The target was the septin-type G domain of sporulation-regulated protein 3 from Saccharomyces cerevisiae. Its site combined an acidic helical face with a neighbouring stretch of loop and helix rich in hydrophobic residues, and the binder was a 123-residue nanobody.

Target sequence: NGIDFTLMVAGQSGLGKTTFINSLFSTSLIDDDIKENKPIIRYKSIVEGDGTHLNFNVIDTPGFGNNMDNAFTWRTMVNYIDEEIRSYIFQEEQPDRTKMVDNRVHCCLYFLRPSNKGIDTLDVVTMKKLAKRVNLIPVIAKSDLLTKEELKNFKTQVREIIRVQDIPVCFFFGDEVLNATQDIFQKYPFSIIASNEYIFNEKGEKVKGRQYKWGAVDIENEKYCDFKILQKTIFDWNLIDLVESTEDYYEKCRSEMLRT

Starting nanobody: QVQLVESGGGLVQAGGSLRLSCAASGRIGRSYRMGWFRQAPGKERESVAAISGSGSRTHYADSVKGRFTISRDNSKNTVYLQMNSLKPEDTAVYYCAAINLHWTGREDDNIYWGQGTQVTVSS

Predicted starting complex, target first:
């Protein structure tokens, strides 16, 4: 008994998706090795709260973007999302609905390749396809590869592409943000540095982060990256919004699938 | 794209009740969190209550817990605020807000505000 939630982590290969998954979760995981020979890997986790629990599934997409025919690599993710929708439709059509399990993908974090030359066309096409089926949150991966000015410019370019291409992405608010300043819009998309390494910060405390010649970066310190705010968004502030919004995507897709 | 129109405000004696309504023009799906805010003269606008897209979760400011109830009827595109045991401190202009989870790339284009309705609580 609890809330079912499935997070897909998508994006081109080499952007640190698996490292991010490992650094995002600090609870015991039950690995599901059922599909080792597939480009999509599923992890299961149970997150305990105050007398309730979250059945948290994470979908990793490690092979995306490596094939010579990159124009079609997004199909694997779309097919996975669609098949989980079909599975849910099948369960709804059964006489006993009390044992339904919600394995639909409720949110997709899409990792963007950082670049000082603009957003990759493959990423734009992929986001357009995914945004029609799932709550999509673009995230700039490996943001430590860009200077602060380069990162600011890249974020501006991403926001412009979202606007021009009419890609409906998720923009999240905590309750206090309802009264908040415009500054949070300028932080979008969130940029992250993922690490499972431990370093010592300026106060000598052991934290998850990365060590560079110029200093140490604590991935949970909002001064350096948006990892912590992204974590709060998913697990705290907007979990229910993501689950409930998925129902709208489901009903649209269900209607289209049943007509054919 | 969403227009919000509040109604139900007015003058009421302390201890009385009012029910505010917020009718939306345009489709509001489950991606819209809805809320009520209020602003007294000379004060900043403050959150009063919020309700999730399906209505399954609600949140209230401490000053109104137990007295106010937010609800929504998605078939009518309407959000309600039932205000009981009103106090003079509740006097304010009450605004309905719709916050879309999905954003189209323009600053502030995922938040829509109503025109407001005056609530005055006399002692």
């Amino acid at each position: 008994n609890g809330i079912d939630f499935t997070l897909m982590v998508a994006g081109q290969s080499g952007l640190g998706k698996t490292t991010f998954i490992n650094s995002l979760f600090s609870t015991s995981l039950i690995d599901d090795d059922i599909k080792e020979n597939k480009p999509i890997i599923r992890y299961k986790s149970i997150v305990e709260g105050d007398g309730t629990h979250l059945n948290f599934n994470v979908i990793d997409t490690p092979g995306f973007g490596n094939n010579m025919d990159n124009a079609f690599t997004w199909r694997t993710m779309v097919n996975y999302i669609d098949e989980e929708i079909r599975s849910y439709i099948f369960q709804e059509e059964q006489p006993d609905r009390t044992k339904m399990v919600d394995n639909r993908v409720h949110c997709c974090l899409y990792f963007l390749r950082p670049s000082n030359k603009g957003i990759d066309t493959l990423d734009v096409v992929t986001m357009k396809k995914l945004a029609k089926r799932v709550n999509l949150i673009p995230v700039i991966a490996k943001s430590d590869l860009l200077t602060k000015e380069e990162l600011k410019n890249f974020k501006t370019q991403v926001r412009e592409i979202i606007r021009v291409q009419d890609i409906p992405v998720c923009f999240f608010f905590g309750d206090e943000v309802l009264n908040a300043t415009q500054d949070i819009f300028q932080k979008y998309p969130f940029s992250i540095i993922a690490s499972n390494e431990y370093i010592f910060n300026e106060k000598g405390e052991k934290v998850k982060g990365r060590q560079y010649k110029w200093g140490a970066v604590d991935i949970e310190n909002e001064k350096y990256c948006d990892f912590k705010i992204l974590q709060k968004t998913i697990f705290d502030w907007n979990l229910i919004d993501l689950v409930e919004s998925t129902e709208d995507y489901y009903e649209k897709c269900r209607s289209e699938m049943l007509r054919t | 794209q969403v227009q919000l129109v509040e109604s139900g405000g007015g003058l009421v004696q302390a201890g009385g009740s009012l029910r505010l309504s917020c009718a939306a023009s345009g489709r509001i799906g489950r991606s819209y969190r809805m809320g009520w805010f209020r602003q007294a003269p000379g004060k900043e606008r403050e959150s009063v209550a919020a309700i999730s897209g399906s209505g399954s979760r609600t949140h209230y400011a401490d000053s109104v817990k137990g007295r106010f109830t937010i609800s929504r009827d998605n078939s009518k595109n309407t959000v309600y605020l039932q205000m009981n045991s009103l106090k003079p401190e509740d006097t304010a202009v009450y605004y309905c807000a719709a916050i879309n989870l999905h954003w189209t790339g323009r600053e502030d284009d995922n938040i829509y505000w109503g025109q407001g309705t005056q609530v005055t609580v006399s002692s």

Numbering runs sequentially along each chain, with no antibody scheme applied. All structures and binding effects described here were computed, and only experiments could confirm them.

At the start, CDR1 and CDR2 faced the target's acidic helix around Glu244 and Asp248. CDR3 lay along the target's loop, with binder Leu101 and Trp103 making backbone hydrogen bonds to target Phe171 and Val169. Each variant was built on the best design so far, the incumbent, and compared with it.

S52A+L101W+T104S+G105R gave a much poorer predicted binder, and the starting design stayed. Binder Ser52 had hydrogen-bonded to target Glu244, and Leu101 had nestled among the target's Cys170, Phe172, Asp241 and Leu242, while positions 104 and 105 only grazed the surface. The variant could not be placed reliably on the target. A lost hydroxyl or an oversized tryptophan might have been responsible, but there were no new contacts to judge by.

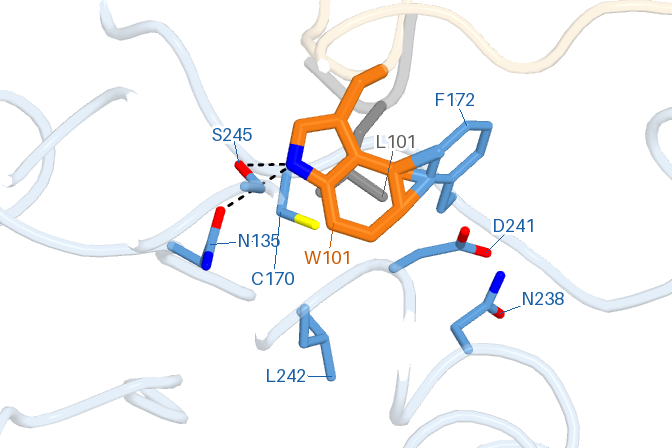
L101W near target Cys170, Phe172, Asp241 and Leu242, with the old side chain gray, the new one orange and the target's residues blue. Dashes in these pictures mark polar contacts in a single prediction; only those that persist from model to model count as bonds in the text.

S31D+R57W+T104S+D108E was predicted to be harmless, though no better, and was not kept. Tryptophan at binder position 57 leaned on target Ile240 as arginine had, and position 104 remained marginal. The new Asp31 had no stable partner, and Glu108 gave up the aspartate's contact with target Phe185. These positions appeared tolerant, unless gains and losses had cancelled.

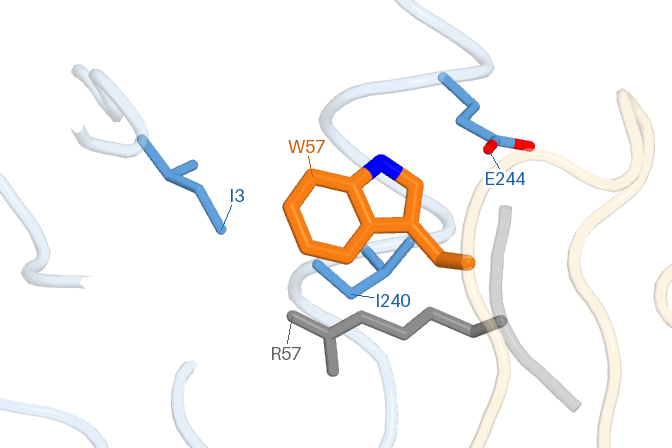
R57W beside target Ile240 and Glu244.

With R30Y alone, the modelled interaction got stronger, and this variant became the incumbent. In CDR1, Arg30 had formed salt bridges with target Asp248 and Glu251. Tyrosine surrendered them but still lay across the target's Glu244, Glu247 and Asp248 and kept the backbone hydrogen bond to Asp248, to which binder Ser31 now added its own. Exposed salt bridges often gain little in competition with water, so a rigid ring covering the helix may have been worth more than a matching charge.

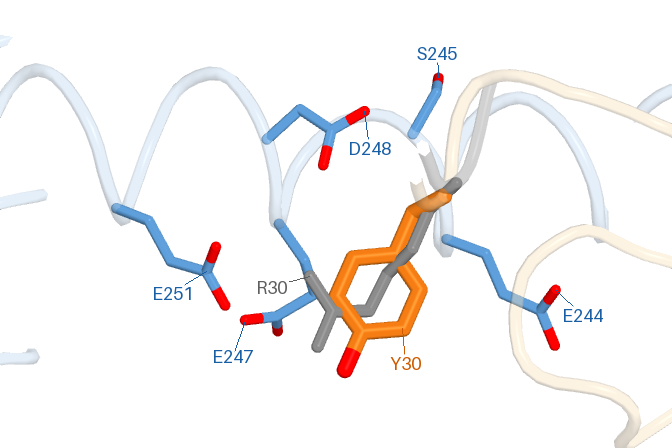
R30Y against target Glu244, Glu247, Asp248 and Glu251.

Y30S+D108G was predicted to be harmful and was dropped. Serine at binder position 30 could hydrogen-bond to target Asp248, but the tyrosine's broad contact with the helix and its backbone bond were gone. Position 108 had no lasting target contact before or after. Lost coverage at position 30 was therefore the likelier cause, although glycine could also have loosened CDR3.

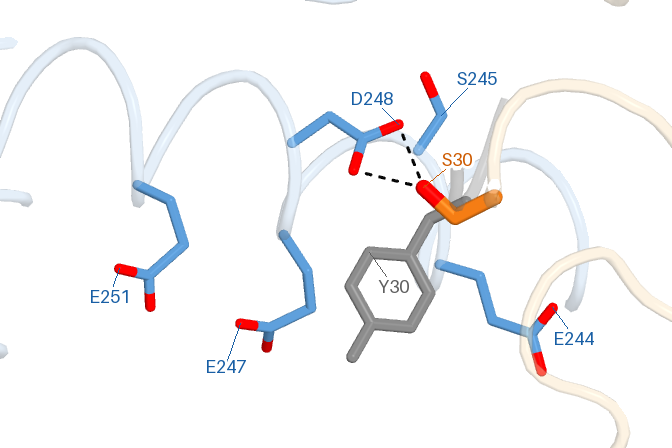
Y30S beside target Glu244, Glu247 and Asp248.

S54G+R57Y+I99L+R106Y produced a better predicted binder and took over as incumbent. In CDR2, Tyr57 retained the arginine's contact with target Ile240 and added a hydrogen bond to target Asp175. Gly54 lost the serine's side-chain contacts with target Glu244 but kept the backbone bond, and binder Ser56 gained a backbone bond to the same glutamate. In CDR3, Leu99 met the target's Phe173 and Val177 where isoleucine had met Leu178, and Tyr106 rested on target Arg163 as before, without placing like charges together. Any of these could have helped, and none was tested alone.

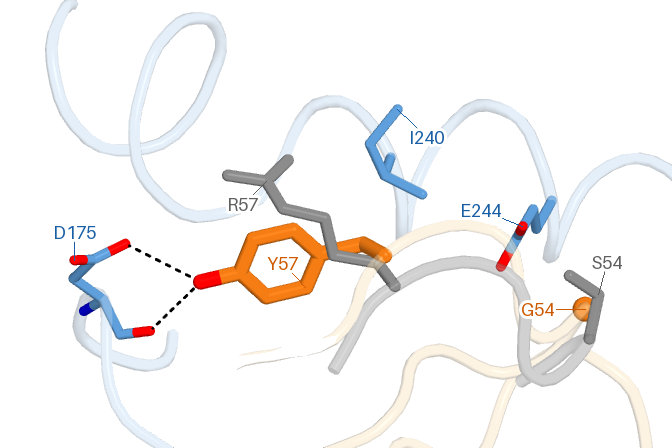
R57Y and S54G with target Asp175, Ile240 and Glu244.

The modelled interaction became far weaker with R33T+S52R+G53A+Y106W, which was discarded. Binder Arg33 had tied together the target's Asp241 and the backbone of its Gly174 and Trp237, whereas threonine held on to nothing. Arg52 took over the salt bridge to Asp241, but the hydrogen bonds from positions 52 and 53 to target Glu244 disappeared. The pose shifted, and Trp106 left target Arg163 for the patch around Phe171 and Phe185. Moving the positive charge apparently could not make up for dismantling the polar network.

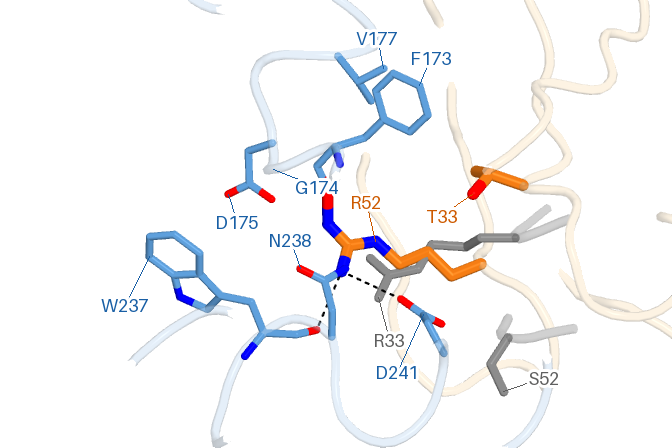
S52R and R33T near target Phe173, Gly174, Trp237 and Asp241.

L101N by itself was a poorer predicted binder than the incumbent and was not retained. Asparagine preserved the backbone bond to target Phe171, touched Phe172 and found hydrogen bonds to target Asn135 and Ser245. However, it lost the leucine's close fit with the target's Cys170, Asp241 and Leu242, and binder Tyr57 let go of target Asp175. The new polar bonds seemed not to repay the loss of nonpolar packing in this pocket.

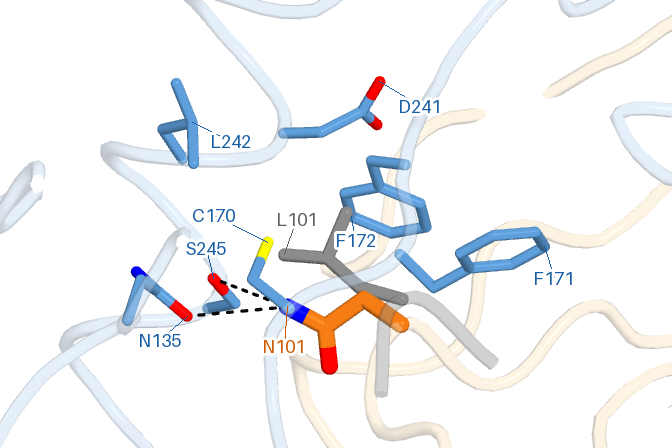
L101N among target Asn135, Cys170, Phe171, Leu242 and Ser245.

A50S+L101N also weakened the modelled interaction, leaving the incumbent in place. Binder position 50 had no consistent target contact as either residue. This time Asn101 kept both the backbone bond and the contact with target Cys170, but it again missed Asp241 and Leu242. Binder His59 replaced Tyr57 in bonding to target Asp175. Since the asparagine had been harmful in the prediction on its own, it probably explained this result too.

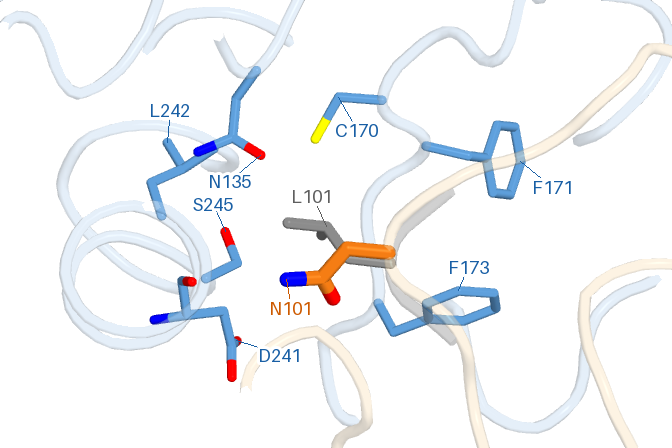
L101N with target Cys170, Phe171, Asp241 and Leu242.

A50S+E107P was predicted to be helpful, and both edits passed into the new incumbent. Ser50 again stayed clear of the target. In CDR3, Glu107 had touched target Phe185, and proline reached both Phe185 and Phe171. A nonpolar ring suits aromatic neighbours better than a carboxylate does, and it may also have stiffened the loop. The contacts pointed to the proline, although it was not tested without Ser50.

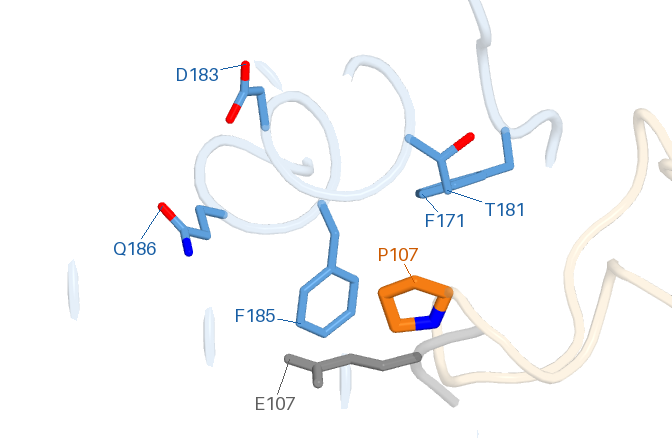
E107P next to target Phe171, Thr181 and Phe185.

The single edit S56P made a poorer predicted binder and was set aside. Binder Ser56 had bonded to target Glu244 through both its backbone and its side chain. Proline has neither an amide hydrogen nor a hydroxyl, and it only brushed the glutamate. Nearby, binder Tyr57 and His59 lost their contacts with target Asp175, suggesting that the disturbance spread along CDR2.

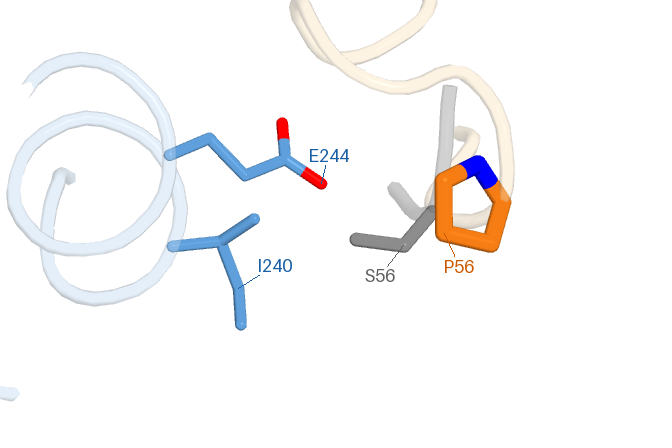
S56P near target Ile240 and Glu244.

S31I+L99F was predicted to be harmful, so the incumbent stood. Binder Ile31 kept the backbone bond to target Asp248 and added contact with that residue and Ser245. Phe99, however, left the target's Phe173 and Val177 for Leu178. Despite some new contacts nearby, binder Leu101 lost target Leu242 and binder His102 lost its hydrogen bond to target Asn135. The larger ring may have unseated CDR3, though the isoleucine could not be excluded.

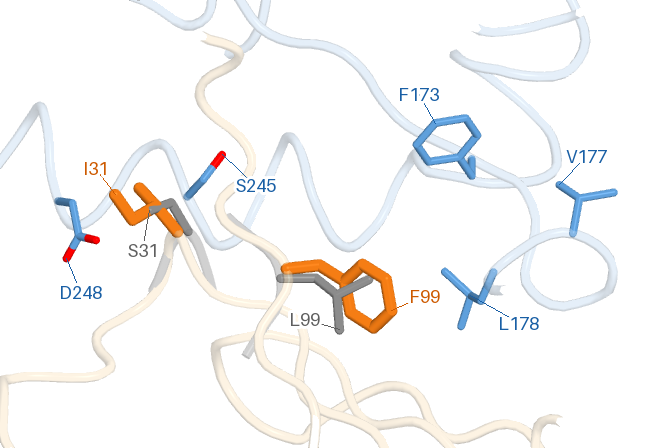
L99F and S31I with target Phe173, Val177, Leu178, Ser245 and Asp248.

Under S52T+S56H+P107N+D108I the modelled interaction got weaker, and none of the edits was kept. Binder Thr52 maintained the hydrogen bond to target Glu244 and reached Ile240, but His56 lost the serine's bonds to Glu244. In CDR3, Asn107 gave up target Phe171, while Ile108 newly touched Phe171 and Thr181. Binder Arg33 and Tyr57 both released target Asp175. As with proline at position 56, the loss of polar anchoring offered a plausible explanation.

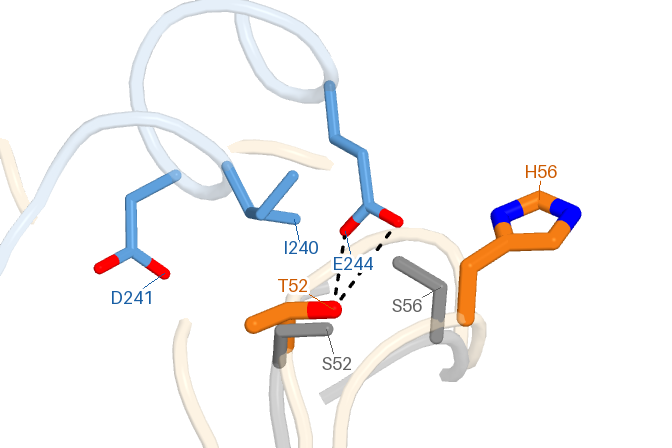
S52T and S56H beside target Ile240, Asp241 and Glu244.

G54L+G55S+L99I+L101Y yielded a far poorer predicted binder and was rejected. Binder Leu54 kept its backbone bond to target Glu244 and added contact along the helix, Ser55 remained peripheral, and Ile99 traded target Val177 for Leu178. Tyr101 held the backbone bond to target Phe171 but exchanged Cys170 and Leu242 for Phe172 and Phe173. Binder Arg33 also lost its hold on the target's Phe173 and Trp237. Crowding by the tyrosine was a reasonable suspect, though replacing the glycines might have strained CDR2 as well.

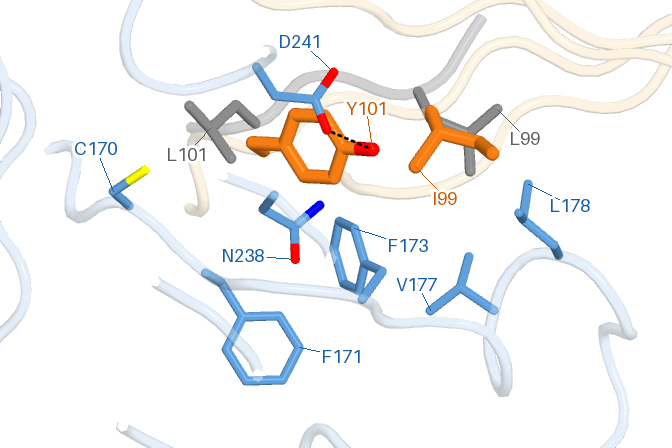
L101Y and L99I among target Cys170, Phe171, Phe173, Val177, Leu178 and Asp241.

L101F, made alone, was predicted to be harmful and did not displace the incumbent. The ring touched the target's Phe172 and Asp241 but lost Cys170, Leu242 and the backbone bond to Phe171, and binder Arg33 came away from target Phe173. Hydrophobicity alone was thus not enough. Taken with the asparagine, tyrosine and tryptophan variants, this suggested a pocket that needed leucine's size and shape as well as its nonpolar character.

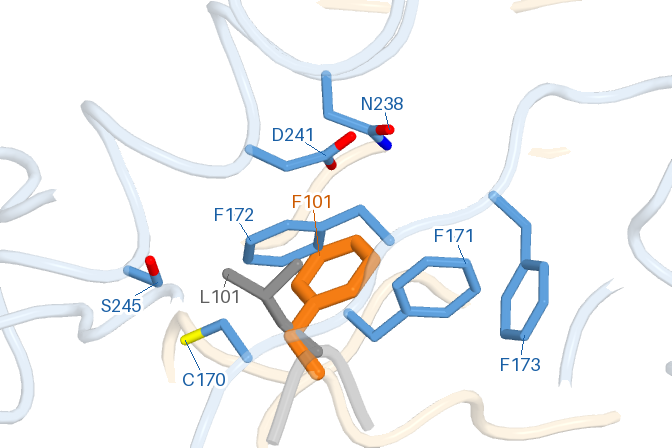
L101F near target Cys170, Phe171, Phe172 and Asp241.

S31Y+Y106E left the modelled interaction weaker and was not adopted. Binder Tyr31 kept the backbone bond to target Asp248 and added side-chain contact with it, while Glu106 formed a salt bridge with target Arg163. Both looked like local gains, yet binder Leu99 lost target Val177, and binder Leu101 lost target Cys170 and Leu242. Those losses may have outweighed the additions, but the contacts did not reveal which edit caused them.

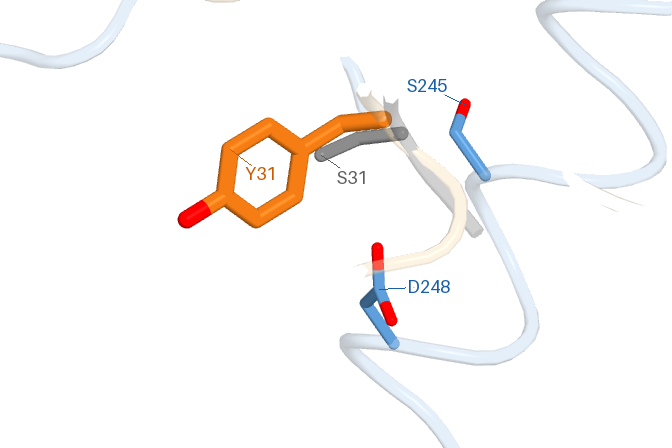
S31Y beside target Ser245 and Asp248.

The best design overall carried R30Y+A50S+S54G+R57Y+I99L+R106Y+E107P. It was a far better predicted binder than the start, and its interface was modelled with confidence.

Final nanobody: QVQLVESGGGLVQAGGSLRLSCAASGRIGYSYRMGWFRQAPGKERESVASISGGGSYTHYADSVKGRFTISRDNSKNTVYLQMNSLKPEDTAVYYCAALNLHWTGYPDDNIYWGQGTQVTVSS

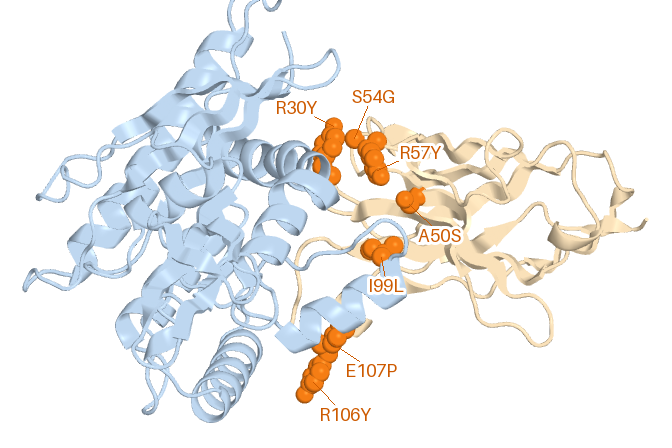
The whole final complex, with the target pale blue, the binder pale orange and the side chains that differ from the start as orange spheres.

The predictions favored a CDR3 that paired its backbone with the target's Val169 and Phe171 and placed Leu101 against target Cys170 and Leu242. Binder His102 bonded to target Asn135 and Tyr249, and Trp103 covered the patch around target Phe171, Phe185 and Tyr188, though neither was varied. Nonpolar residues suited the flanks, with binder Leu99 on target Phe173 and Val177 and binder Pro107 on target Phe171 and Phe185.

On the acidic face, the predictions favored tyrosine at binder position 30 and small CDR2 residues, Ser52, Gly53, Gly54 and Ser56, offering hydrogen bonds to target Glu244. Binder Arg33 linked the target's Asp175 and Asp241, and binder Tyr57 spanned Asp175 and Ile240. The clearest things to avoid were a polar or aromatic residue at position 101 and proline at position 56. Combinations that removed Arg33, shrank Tyr30 or enlarged positions 31 and 99 together also fared worse, and an added salt bridge did not by itself signal stronger predicted binding.